Client: Which surface of the target does my nanobody cover? The target is the [ribosomal protein bS18]-alanine N-acetyltransferase from Mediterraneibacter.

Target sequence: MEANMENHAEITLRSATAEDLEEIETLERKCFTDPWSLRSLQESLAEKNTGCIVAVRSGNILGYVLYGAVLDECEIYRIAVAKSGRRQRIGALLLKNLEEISKDHQIMRILLDVREKNEGARGFYASMGFSVDGVRKNFYQNPGDHAVLMSKVLK

Starting nanobody: QVQLQESGGGLVQAGGSLRLSCTASGRTFSRYVVGWFRQAPGKDREFVAAISGSGGRTDNAGSVKGRFTISRDNAKNTVYLQMNSLKPEDTAVYYCAAGKPSDSDREEYYDYWGQGTQVTVSS

Consultant: Mostly strands and their adjoining loops. Numbering each chain sequentially, CDR1 lies over target L111, D113, D133 and L149, CDR2 meets L71 to E73, and CDR3 reaches E75 and the E47 to N49 loop. All structures and outcomes here are computed, not measured. Each mutant is compared with the template, the best design so far.

Client: Can you tell me whether K100R improves or worsens binding?

Consultant: It is predicted to improve it greatly. In CDR3, K100 forms a salt bridge with target E75. Arginine keeps that and also reaches target D113, probably because its broad guanidinium group can span neighbouring acids. K100R enters the template.

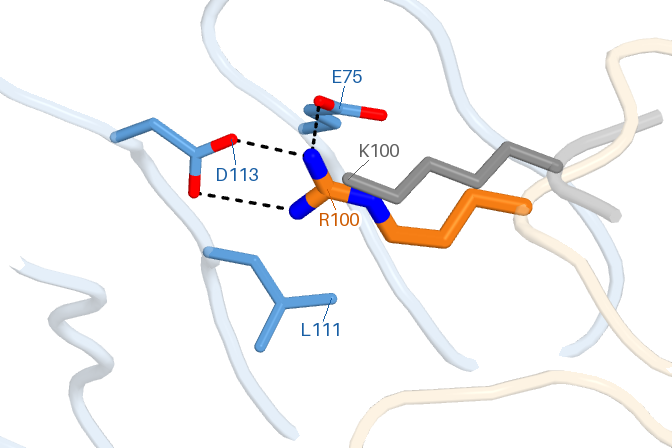
K100R with target E75, L111 and D113; close-ups show the old side chain gray, the new one orange and target residues blue. Dashes in these pictures mark polar contacts in a single prediction; the text follows the consensus of the predictions, so the two can differ.

Client: Does the S52G mutant enhance binding?

Consultant: No, predicted binding is about the same. S52 in CDR2 rests against target L71 and E73 and hydrogen-bonds to D72. Glycine gives up most of that, but new hydrogen bonds may compensate: binder S54 to target R109, and the backbone of binder G55 and G56 to D72. The template keeps serine.

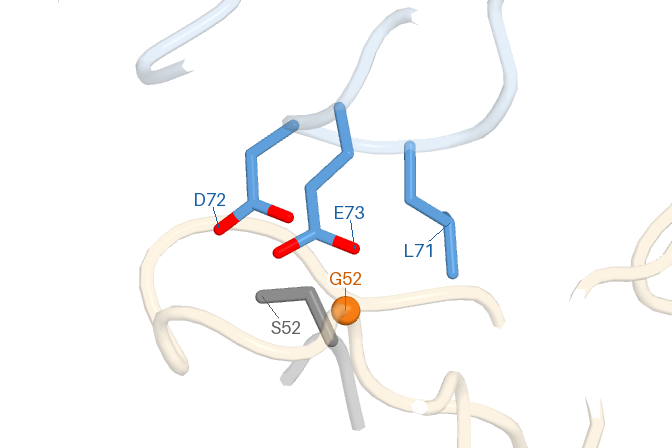
S52G with target L71, D72 and E73.

Client: Would S54R strengthen the grip?

Consultant: No, the modelled grip is far weaker. The backbone of S54 in CDR2 hydrogen-bonds to target E73. Arginine instead pairs with target E75 and D113 and touches L111, near positive R136, and the binder sits differently. It may be competing for the acids that binder R100 already uses.

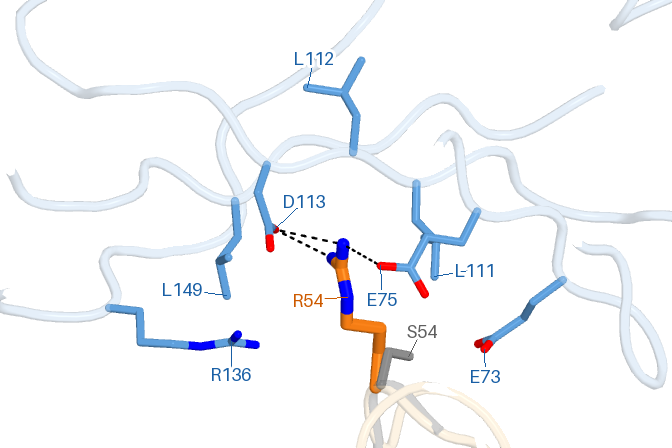
S54R, with the old binder laid onto the new pose, beside target E73, E75, L111, D113 and R136.

Client: Is S52N likely to gain or lose affinity?

Consultant: It is likely to lose a great deal. The model cannot place this mutant reliably, so there are no new contacts to read. Since glycine is tolerated, I suspect asparagine is too large for serine's spot against target L71 to E73.

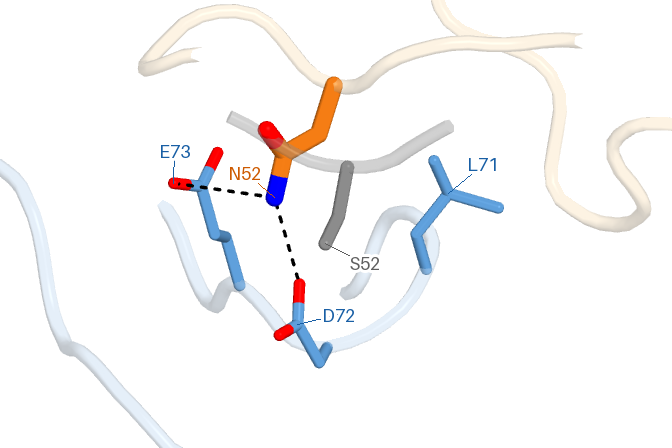
S52N with target L71, D72 and E73.

Client: If we swap in R100N, does the binder hold on any differently?

Consultant: Yes, its predicted hold is far poorer, with no dependable pose. Asparagine is short and neutral, so it presumably cannot replace arginine's salt bridges to target E75 and D113.

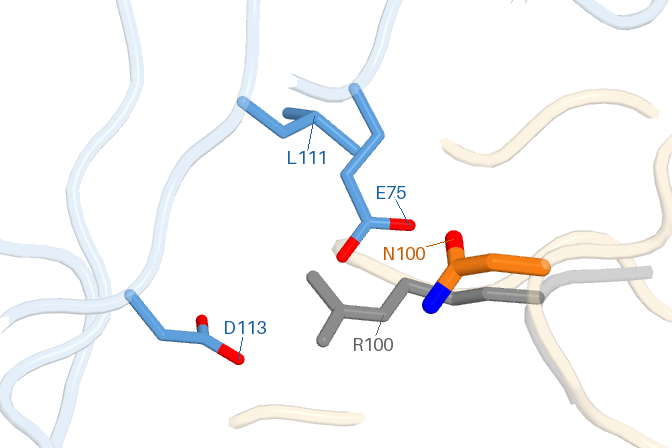
R100N with target E75, L111 and D113.

Client: Is binding worse or better with D103L?

Consultant: Much worse, by prediction. In the template, D103 of CDR3 only grazes target K48 and V70, and leucine only grazes N49, so the contacts don't explain the drop. Losing a negative charge near K48, its salt-bridge partner in the starting design, may matter.

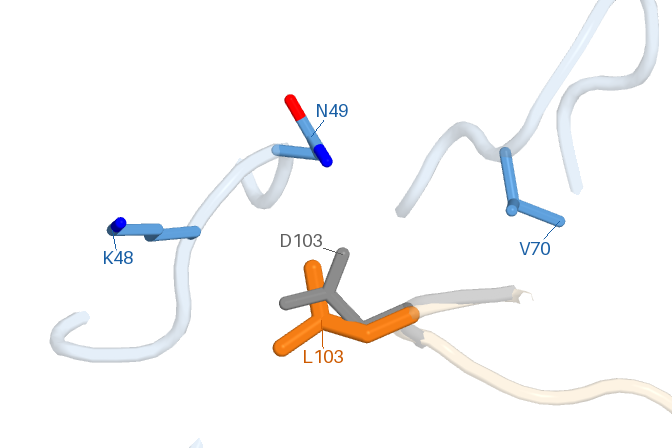
D103L with target K48, N49 and V70.

Client: Does R31K improve or worsen binding?

Consultant: It worsens predicted binding sharply, and the pose becomes uncertain. R31 in CDR1 lies against target L111, D133 and L149, forms salt bridges with D113 and D133, and hydrogen-bonds to the backbone of L112 and M150. Lysine keeps the charge but probably lacks the flat shape and hydrogen-bonding reach for this site.

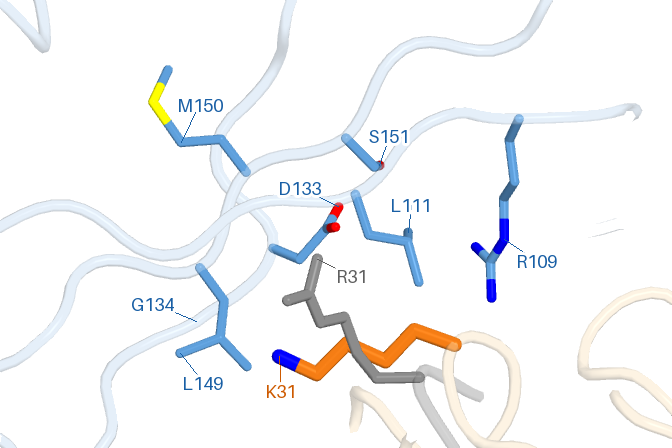
R31K with target L111, D133, L149 and M150.

Client: Does the V33Y mutant enhance binding?

Consultant: No, it is expected to reduce it greatly. V33 in CDR1 makes a hydrophobic contact with target L71. With tyrosine, no trustworthy pose emerges, perhaps because the ring is too bulky there.

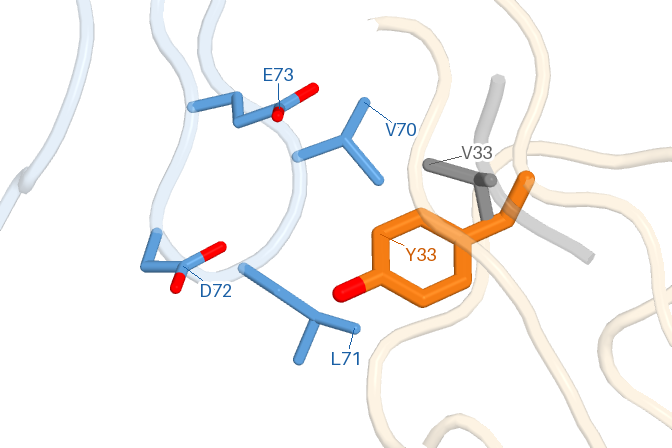
V33Y with target V70, L71, D72 and E73.

Client: Would R100V strengthen the grip?

Consultant: No, the computed grip is much weaker, and the binder's placement is unresolved. A short, greasy side chain offers target E75 and D113 nothing to pair with, which likely explains the loss.

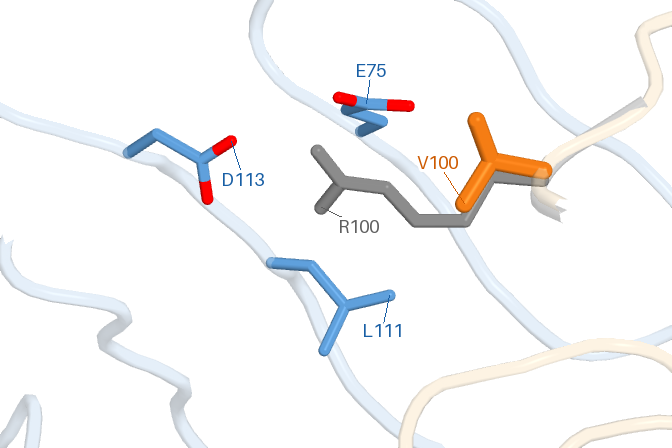
R100V, laid onto the earlier design's pose, with target E75, L111 and D113.

Client: Assess whether S52K is likely to gain or lose affinity.

Consultant: Likely to lose it heavily, with no credible pose. Target D72 and E73 might seem to invite a positive charge, but as with asparagine, there appears to be too little room where serine sits.

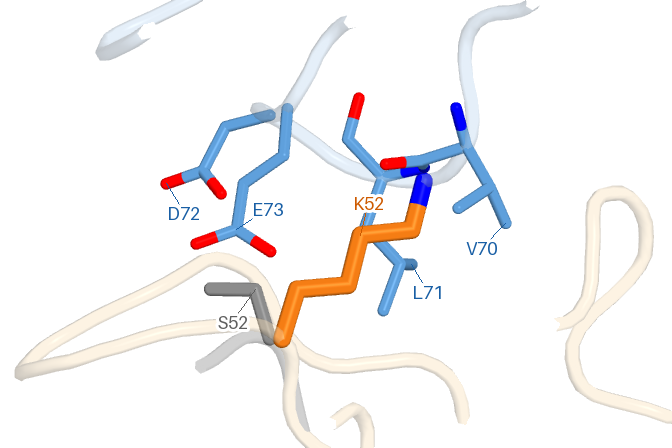
S52K, laid onto the earlier design's pose, with target V70, L71, D72 and E73.

Client: With R100H, does the binder hold on any differently?

Consultant: Yes, it is predicted to lose much of its hold. Histidine still touches target E75, but the salt bridges to E75 and D113 are gone. It is shorter and mostly uncharged, which suggests that this position needs both reach and charge.

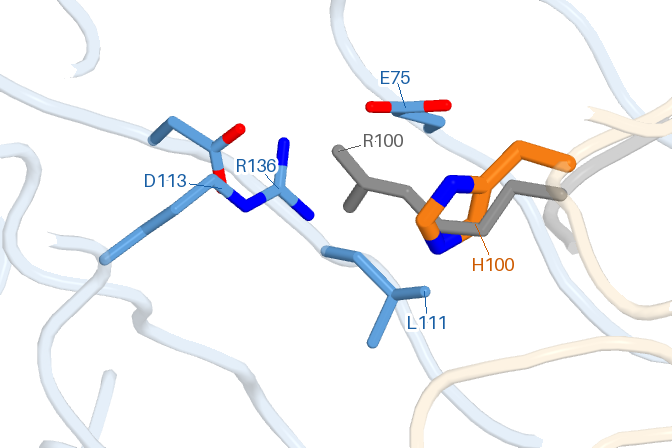
R100H with target E75, L111, D113 and R136.

Client: Is binding worse or better with G56E?

Consultant: Far worse in the model. G56 in CDR2 just brushes target D72, as does glutamate, and binder R100 is no longer close to target R136. Neither accounts for the loss. An acid may be unwelcome near D72, or the loop may need glycine's flexibility.

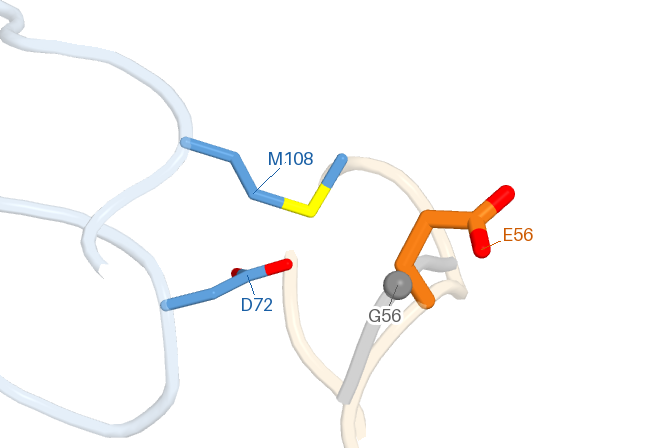
G56E with target D72 and M108.

Client: Can you tell me whether R57W improves or worsens binding?

Consultant: The prediction worsens greatly, leaving no reliable pose. R57 in CDR2 lies along target L71 and D72, its backbone hydrogen-bonding to D72. A rigid, neutral tryptophan may suit that acidic loop less than a flexible, positive side chain.

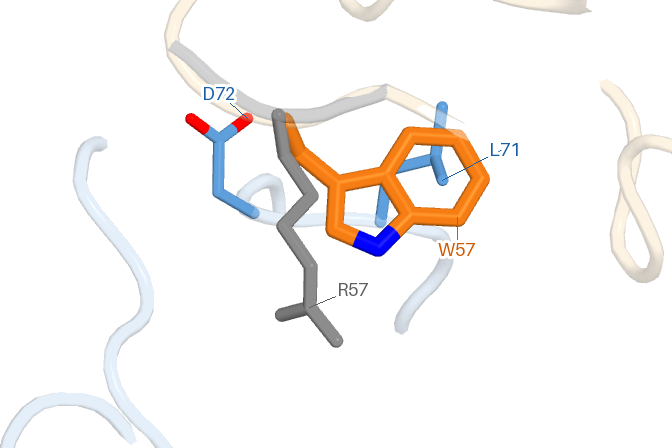
R57W, laid onto the earlier design's pose, with target L71 and D72.

Client: Does the V33I mutant enhance binding?

Consultant: Yes, it enhances predicted binding. Isoleucine keeps valine's contact with target L71 and extends to V70, so an extra methylene seems to fill space without tyrosine's bulk. Binder R100 also loses its closeness to target R136, though that happens with G56E too. V33I joins K100R in the template.

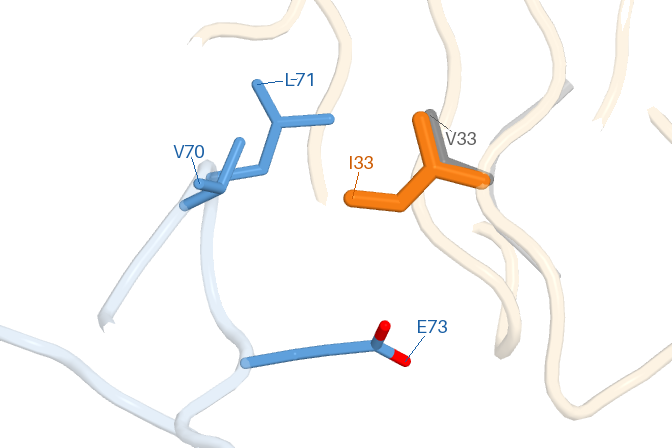
V33I with target V70, L71 and E73.

Client: Would R31Y strengthen the grip?

Consultant: No, modelled binding stays roughly where it was. Tyrosine loses arginine's salt bridges and the bond to target M150, yet still lies against L111, D133 and L149 and hydrogen-bonds to D113 and the L112 backbone. Its own backbone bonds to target R109.

Elsewhere, binder D111 gains a salt bridge with target R136, binder R100 touches L111 but nears positive R109, and binder S102 loses its bond to N49. These changes seem to balance. Set beside R31K, this suggests that a flat, hydrogen-bonding side chain matters more than charge. The template keeps arginine.

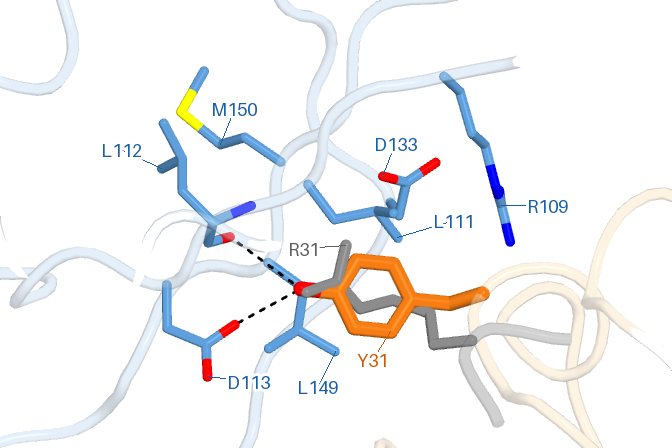
R31Y with target R109, L111, L112, D113, D133, L149 and M150.

Client: Is S102Y likely to gain or lose affinity?

Consultant: Likely to gain it. S102 in CDR3 hydrogen-bonds to target N49 through its backbone. Tyrosine preserves that and settles against target E47 and Y77, probably helping by covering surface that serine cannot reach. The swap is carried forward.

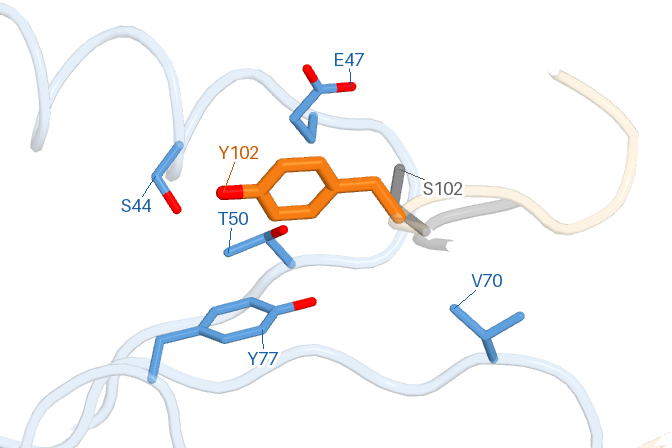
S102Y with target S44, E47, T50, V70 and Y77.

Client: Which design comes out best overall?

Consultant: V33I+K100R+S102Y, with a confidently modelled interface and far better predicted binding than the start.

Final sequence: QVQLQESGGGLVQAGGSLRLSCTASGRTFSRYIVGWFRQAPGKDREFVAAISGSGGRTDNAGSVKGRFTISRDNAKNTVYLQMNSLKPEDTAVYYCAAGRPYDSDREEYYDYWGQGTQVTVSS

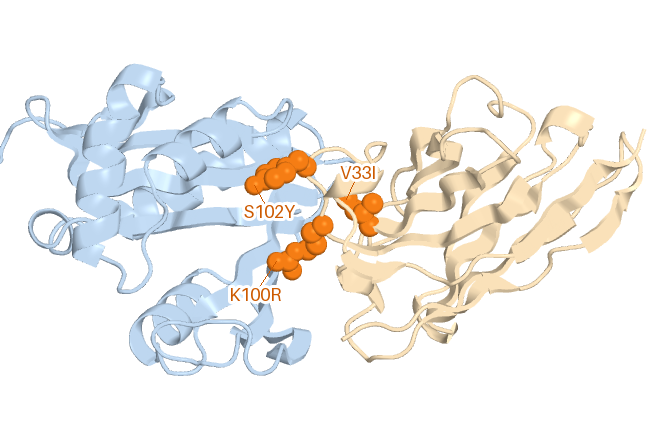
The final complex, target pale blue and binder pale orange, with the side chains that differ from the start as orange spheres.

Client: What does this target want from a binder?

Consultant: The predictions favor arginine at binder position 100, pairing with target E75 and D113. At 31 they favor a flat hydrogen-bond donor, arginine or tyrosine, over target L111, D133 and L149. Position 33 suits a medium hydrophobic side chain, isoleucine against target V70 and L71, and 102 suits tyrosine against target E47 and Y77.

They also favor keeping CDR2 compact along target L71 to E73, with serine or glycine at 52, S54 and G56, followed by R57, and retaining D103 near target K48. They disfavor short or neutral residues at 100, lysine at 31, tyrosine at 33, anything larger than serine at 52, arginine at 54, glutamate at 56, tryptophan at 57 and leucine at 103. Although much of this surface is acidic, positive charge appears to help only where the side chain also fits.